Student: A lone aspartate stands out among the polar, aromatic and aliphatic residues of this site, on an effector-associated domain-containing protein from Frankiaceae. The binder is a nanobody, and each chain is numbered sequentially, without an antibody scheme.

Target: MNLLSDRELAELARVYYQPFSVSQLLQRAGLDSSRQPVISGAYSSAMYWQAVNNYIGDSRDPDLRGRILNLARSDYPANSVFVRGVADAASGR

Starting binder: QVQLQESGGGSVQAGGSLKLSCAASGRTLSSYLMGWFRQAPGQDREFVATIYRRGRTLYADSVKGRFTISRDNAKNTGYLQMNSLKPEDTAVYYCAADRGGFLLTVSRADYWGQGTQVTVSS

Folding the sequences together gives this model.
């Protein structure tokens, strides 16, 4: 199972809600900047994160979930959603 | 190159329905993100919906629950079923496609159709 869970999506959208913070996290996770659109006010943080998850579901980058969660856990080591998410991704959950 | 052609636009009273089509030629759409945008006079082109390669979808909040994006890969055609239409839905509707991205936006669409007018009267 390689998709972000609903809980992980909600927490990512809450914590990484500003366009710059979302873009920087994804670039750190290895998403090519040439594939990242300019985020506008027409796209909410929730819509943007759902789009990332849809991309993972297309099997274009199945490891992206784990990389995102590891980086988020590193940024916010006390966040229980990210800590649990890293463990779940590593175990195929 | 991919060419996209919209059809199915027209005039309808509020509460009515229309189904837009986006026929592709040149290459199959099955490997592309495909979506719809719309532009009312004097406004920026705005996102409506996207369908992903494996069938997952994304909708603008303003149309969620009323519009359904779909596609038929055998016919190389995308669709937008628009129900419960409101005067605010009046716009030129554009089909768009992108191969390389994960979010279809005005700045990231590789291909655009020429647009079809939808007019919803009260």
């Amino acid at each position: 199972m390689n998709l972000l869970s609903d809980r992980e999506l909600a927490e990512l959208a809450r914590v990484y809600y500003q366009p710059f913070s979302v873009s920087q996290l994804l670039q750190r996770a290895g998403l090519d900047s040439s594939r990242q659109p300019v985020i506008s006010g027409a796209y909410s943080s929730a819509m943007y994160w759902q789009a990332v998850n849809n991309y993972i579901g297309d099997s274009r980058d199945p490891d992206l979930r784990g990389r995102i969660l590891n980086l988020a856990r590193s940024d916010y080591p006390a966040n229980s959603v990210f800590v649990r998410g890293v463990a779940d991704a590593a175990s195929g959950r | 190159q991919v060419q996209l052609q919209e059809s199915g636009g027209g005039s309808v009273q509020a509460g009515g329905s229309l189904k837009l089509s986006c026929a592709a030629s040149g290459r199959t759409l099955s490997s592309y993100l495909m979506g719809w945008f719309r532009q009312a006079p004097g406004q920026d082109r705005e996102f409506v919906a996207t369908i992903y390669r494996r069938g997952r979808t994304l909708y603008a909040d303003s149309v969620k629950g009323r519009f359904t994006i779909s596609r038929d890969n055998a016919k190389n055609t995308g669709y937008l079923q628009m129900n419960s239409l409101k005067p605010e839905d009046t716009a030129v509707y554009y089909c768009a496609a992108d191969r390389g991205g994960f979010l279809l936006t005005v700045s990231r669409a590789d291909y655009w159709g020429q647009g079809t007018q939808v007019t919803v009267s009260s």

Tutor: That is target Asp58, which faces the binder's CDR2, while CDR3 lies across target Pro37, Tyr43 and Tyr55. However plausible, these structures and binding effects are predictions, not measurements. Each candidate is compared with the reference, the best design so far.

Student: What happens to affinity when F102Y+R108Y is introduced?

Tutor: Predicted affinity falls sharply. In CDR3, Phe102 nestles among target Leu26, Leu31, Ala51 and Val52, and tyrosine loses these contacts, perhaps because its hydroxyl fits poorly. Binder Arg108 also gives up its hydrogen bond to the backbone of target Ser34. Either loss could matter.

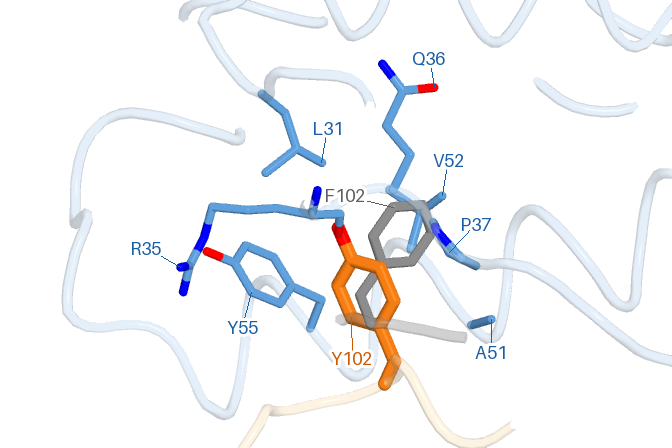
F102Y, with the old side chain gray, the new one orange and target residues, including Pro37, Ala51 and Tyr55, blue. Only one of the repeated predictions is pictured each time, with dashes for its possible hydrogen bonds; a bond that most other predictions lack is treated as absent in the text.

Student: Does S31W+Y52M hurt binding?

Tutor: Yes, the prediction is weaker. In CDR1, Ser31 only grazes target Arg60, and tryptophan finds no lasting partner. In CDR2, methionine keeps Tyr52's contacts with target Asn54 and Asp58 but loses Ala51. A flexible chain may cover this helix less well than a ring.

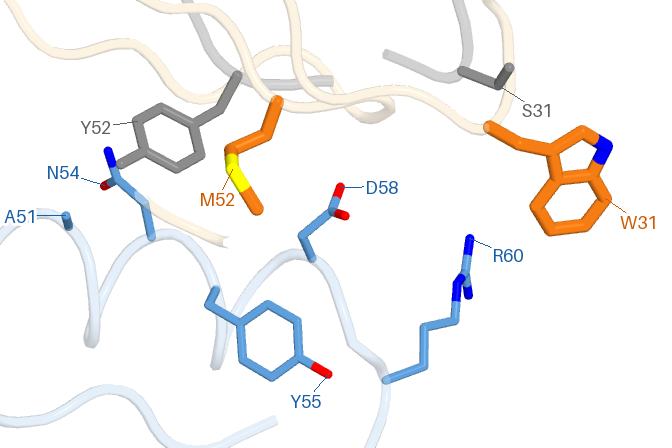
Y52M and S31W near target Ala51, Asn54, Asp58 and Arg60.

Student: What's S31T+T105S likely to do to binding?

Tutor: Likely nothing, as modelled, so the reference stays. Binder Thr31 makes no lasting contact. In CDR3, Thr105 rests on target Pro37 and Tyr43, whereas serine just brushes Val38 and Tyr43, suggesting that the methyl group contributes little.

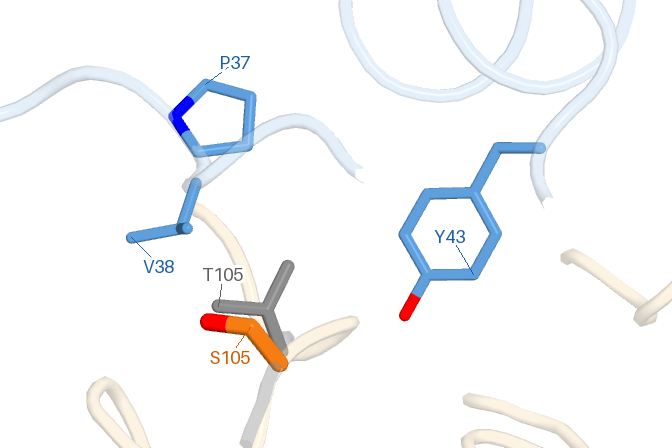
T105S beside target Pro37, Val38 and Tyr43.

Student: How does affinity respond to R54H+L104I?

Tutor: Predicted affinity falls. In CDR2, histidine keeps Arg54's backbone hydrogen bond to target Asp58 and adds another bond to it. In CDR3, isoleucine keeps Leu104's backbone bond to target Tyr43. Binder Tyr52 loses target Ala51, but the contacts don't clearly explain the decline.

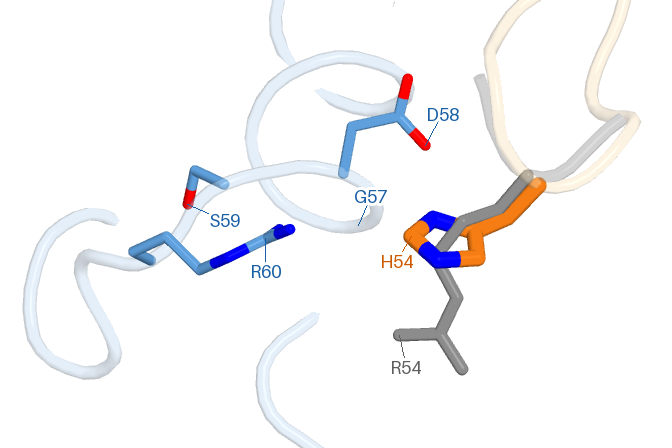
R54H beside target Gly57, Asp58 and Arg60.

Student: Does R53K+R56G hurt binding?

Tutor: No, it is predicted to help, and this candidate becomes the reference. In CDR2, Arg53 forms a salt bridge with target Asp58 but sits close to the like charge of target Arg60. Lysine has neither interaction and keeps the backbone bond to Asp58. Glycine sheds Arg56's contact with target Leu3 and only skims Asn54. Less charge repulsion may be the benefit, though neither edit is isolated.

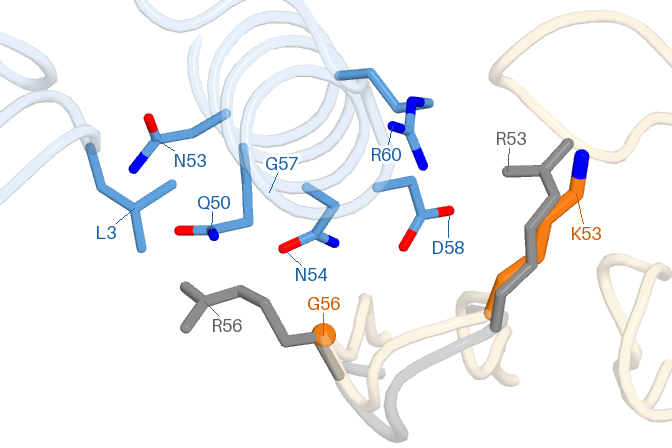
R53K and R56G near target Leu3, Asn54, Asp58 and Arg60.

Student: What's F102Q+T105S likely to do?

Tutor: Likely enhance binding, by the prediction, so both edits are carried forward. Binder Gln102 gives up much of phenylalanine's hydrophobic contact, but stays against target Gln36, Pro37 and Ala51 and hydrogen-bonds to Ala51's backbone. Binder Ser105 trades target Tyr43 for Val38. T105S appeared earlier in a neutral pair, which points toward glutamine's amide without proving it responsible.

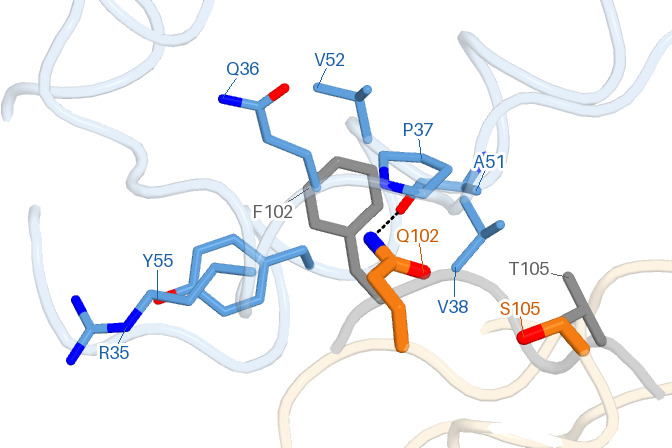
F102Q and T105S near target Gln36, Pro37, Val38 and Ala51.

Student: What happens to affinity with G56L+S105F?

Tutor: Computed affinity drops steeply. Binder Leu56 reaches target Leu3 and Asn54, and Phe105 still meets target Val38. However, the pose shifts, and binder Leu104 loses its hold on target Tyr43, backbone bond included. The added bulk may push the binder out of place.

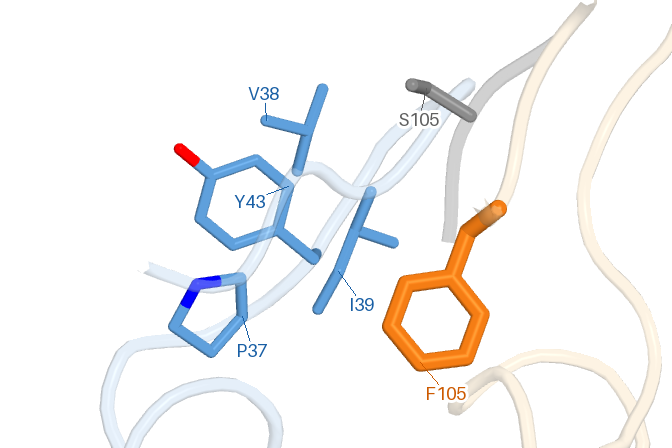
S105F beside target Pro37, Val38 and Tyr43.

Student: Does Y52D+L104F hurt binding?

Tutor: Yes, badly in the prediction, and no reliable pose emerges, so the new contacts are unknown. Aspartate would put a negative charge where binder Tyr52 touches target Asp58. Phenylalanine might crowd binder Leu104's place against target Tyr43 and Ala51.

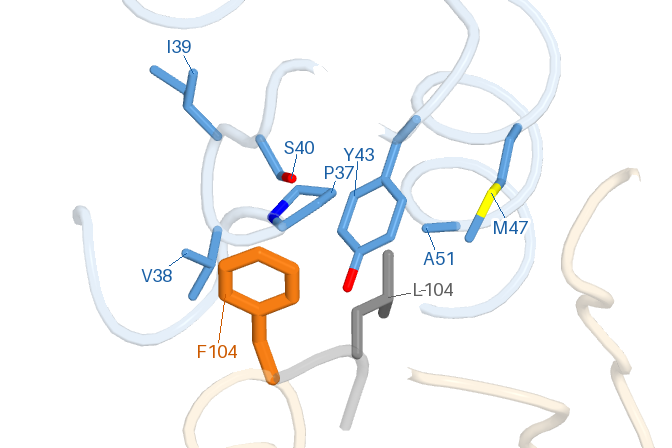
L104F laid onto the reference pose, near target Pro37, Tyr43, Met47 and Ala51.

Student: What's D98N+G101F likely to do?

Tutor: Likely strengthen modelled binding, and this pair joins the reference. In CDR3, Gly101 scarcely reaches target Tyr55, whereas phenylalanine lies against Ser34, Arg35 and Tyr55. Binder Gln102 also gains a hydrogen bond to the backbone of target Arg35. The ring plausibly covers unused surface. Binder position 98 has no lasting contact either way, though removing its charge could act indirectly.

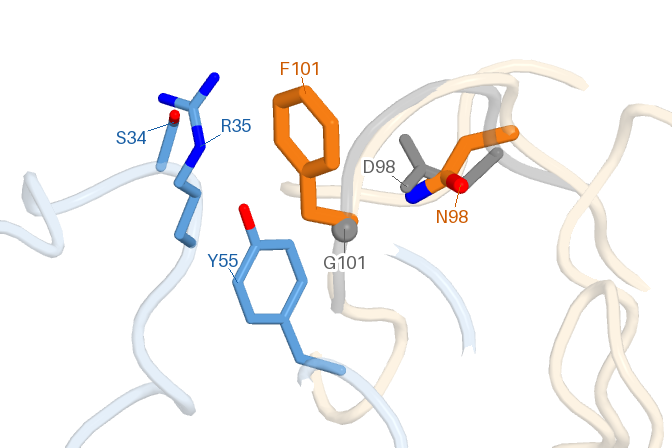
G101F and D98N, with target Ser34, Arg35 and Tyr55.

Student: What happens to affinity when L33H+R108T is introduced?

Tutor: Predicted affinity plunges, and the binder cannot be placed with confidence. In the reference, Arg108 hydrogen-bonds to the backbone of target Ser33, Ser34 and Gln36, a span that threonine is probably too short to cover. Leu33 in CDR1 only grazes target Asp58, so histidine's share is unclear.

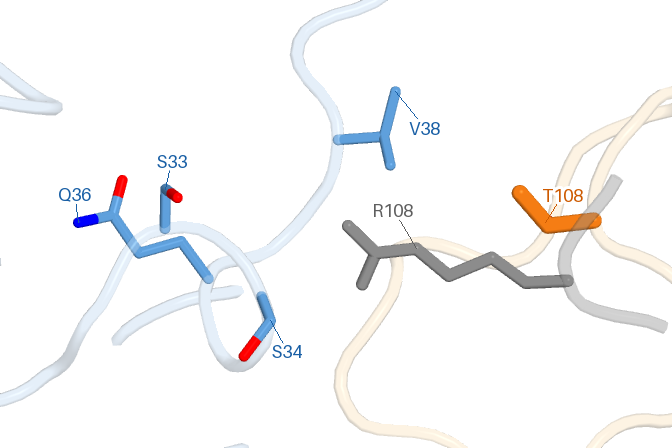
R108T near target Ser33, Ser34 and Gln36.

Student: Does G56A+L104M hurt binding?

Tutor: No, predicted binding is essentially unchanged, and the reference stands. Binder Ala56 adds a little contact with target Asn54. Methionine keeps Leu104's contacts with target Pro37 and Tyr43, including the backbone bond, and exchanges Ala51 for Met47. A flexible hydrophobic chain seems an adequate substitute here.

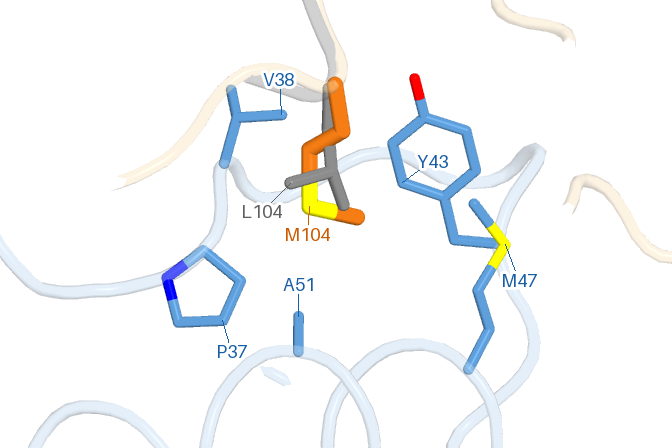
L104M among target Pro37, Tyr43, Met47 and Ala51.

Student: What's L33I+Y52T likely to do?

Tutor: Likely diminish binding greatly, as modelled. Binder Ile33 loses leucine's faint contact with target Asp58. Binder Thr52 gains a hydrogen bond to that aspartate but leaves target Asn54, and framework Phe47 comes off target Tyr43. The new bond may be poor compensation for tyrosine's broad ring.

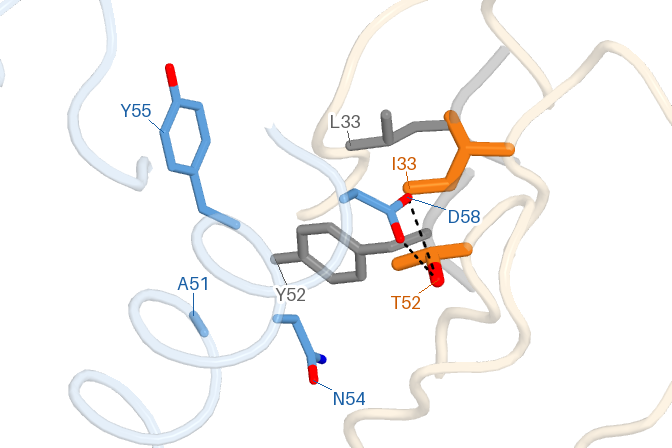
Y52T and L33I near target Ala51, Asn54 and Asp58.

Student: How does affinity change with Y52K+L58Y?

Tutor: It falls heavily in the prediction, with no trustworthy pose. Lysine might seem a match for target Asp58, but it removes the ring of binder Tyr52. Leu58 in CDR2 fits against target Met47, Gln50 and Ala51, where tyrosine could be too large. Both explanations are tentative.

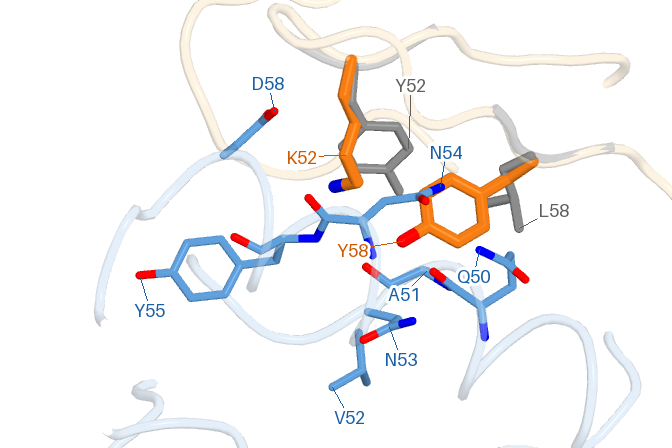
L58Y and Y52K laid onto the reference pose, near target Gln50, Ala51, Asn54 and Asp58.

Student: Does T57W+Q102E hurt binding?

Tutor: Yes, the predicted loss is large. In CDR2, tryptophan keeps Thr57's backbone bond to target Asn54. Binder Glu102, however, loses glutamine's bonds to the backbone of target Arg35 and Ala51, retaining contact only with Pro37. Glutamate cannot donate hydrogen bonds to carbonyls as an amide can, and its charge is costly to bury, so it is the likelier cause.

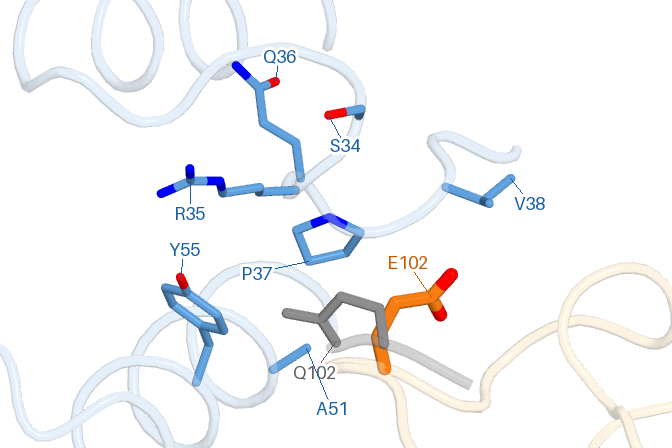
Q102E among target Arg35, Gln36, Pro37 and Ala51.

Student: What's L58R+F101H likely to do?

Tutor: Likely weaken predicted binding severely, and the pose is uncertain. Arginine would bring a charge to the largely nonpolar patch that binder Leu58 covers at target Met47 and Ala51. Histidine is smaller and more polar than binder Phe101, and may sit less well against target Arg35 and Tyr55.

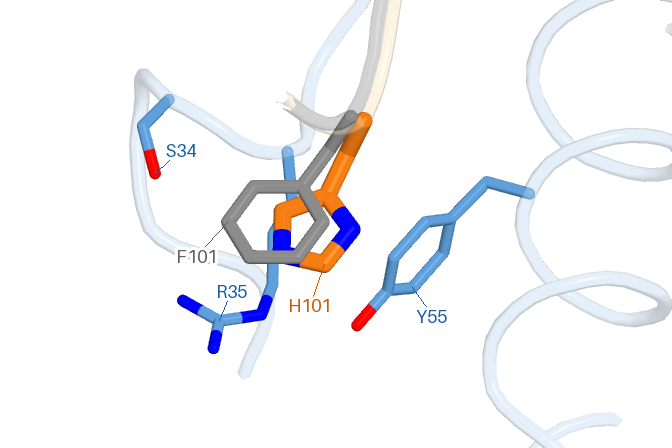
F101H laid onto the reference pose, beside target Ser34, Arg35 and Tyr55.

Student: What happens to affinity with R54S+R108T?

Tutor: Computed affinity falls a long way. Binder Ser54 keeps arginine's bonds to target Gly57 and Asp58, adds one to Asp58 and removes a like charge near target Arg60. Yet binder Thr108 loses all lasting contact, and Gln102 loses its bond to target Arg35. This suggests that Arg108 helps hold CDR3 in place.

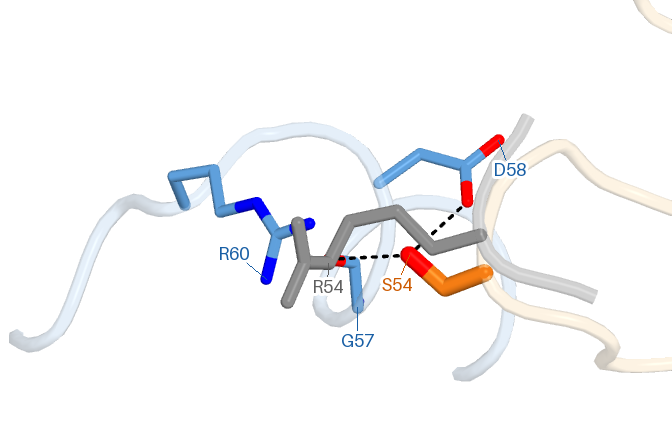
R54S beside target Gly57, Asp58 and Arg60.

Student: Does F101T+R108L hurt binding?

Tutor: Yes, predicted binding weakens. Binder Thr101 keeps target Tyr55 but loses Ser34 and Arg35. Binder Leu108 finds target Val38, but its side chain cannot make arginine's hydrogen bonds. That contact apparently fails to offset the losses.

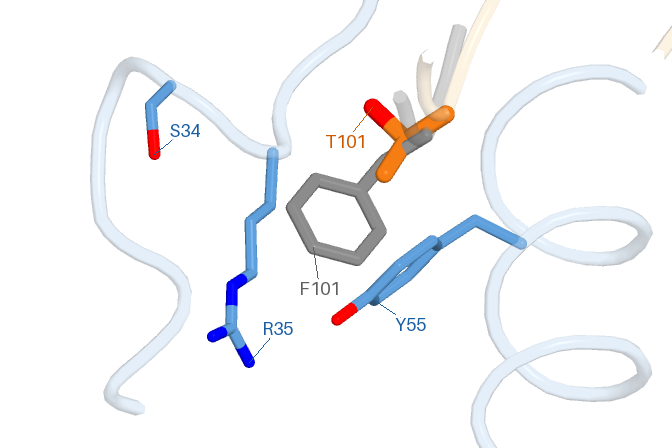
F101T beside target Ser34, Arg35 and Tyr55.

Student: Which design comes out best overall?

Tutor: The one carrying R53K+R56G+D98N+G101F+F102Q+T105S. It is predicted to bind far better than the start, with a confidently modelled interface.

Final binder: QVQLQESGGGSVQAGGSLKLSCAASGRTLSSYLMGWFRQAPGQDREFVATIYKRGGTLYADSVKGRFTISRDNAKNTGYLQMNSLKPEDTAVYYCAANRGFQLLSVSRADYWGQGTQVTVSS

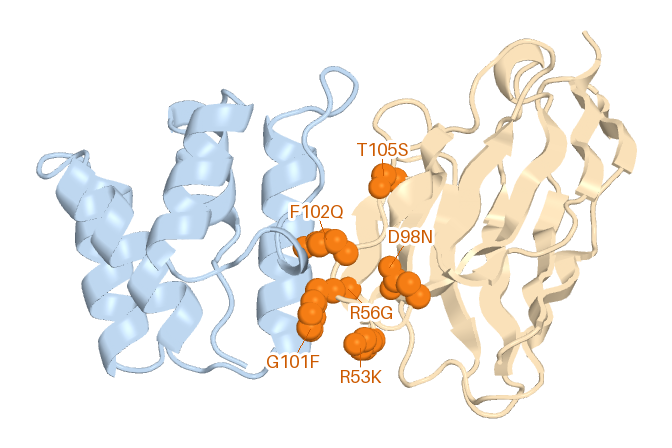
The final complex, with the target pale blue, the binder pale orange and side chains that differ from the start as orange spheres.

Student: So what does this target want from a binder?

Tutor: The predictions favor a CDR3 that hydrogen-bonds to the target's backbone. That means a long donor at binder position 108, arginine, reaching target Ser33, Ser34 and Gln36, and a neutral amide at 102, glutamine, bridging target Arg35 and Ala51. They also favor phenylalanine at 101 against target Arg35 and Tyr55, and leucine or methionine at 104, with its backbone bonded to target Tyr43.

In CDR2, they favor tyrosine at 52 and leucine at 58 against the target helix, with Lys53, Arg54 and Thr57 making backbone bonds to target Asp58 and Asn54. Binder positions 56 and 105 do best when small.

Because the edits come in pairs, individual effects remain inferences. Still, the predictions argue against replacing binder Tyr52 or Arg108, putting an acid at 102, adding bulk at 56 and 105, or giving up a well-fitted side chain just to gain a hydrogen bond to target Asp58.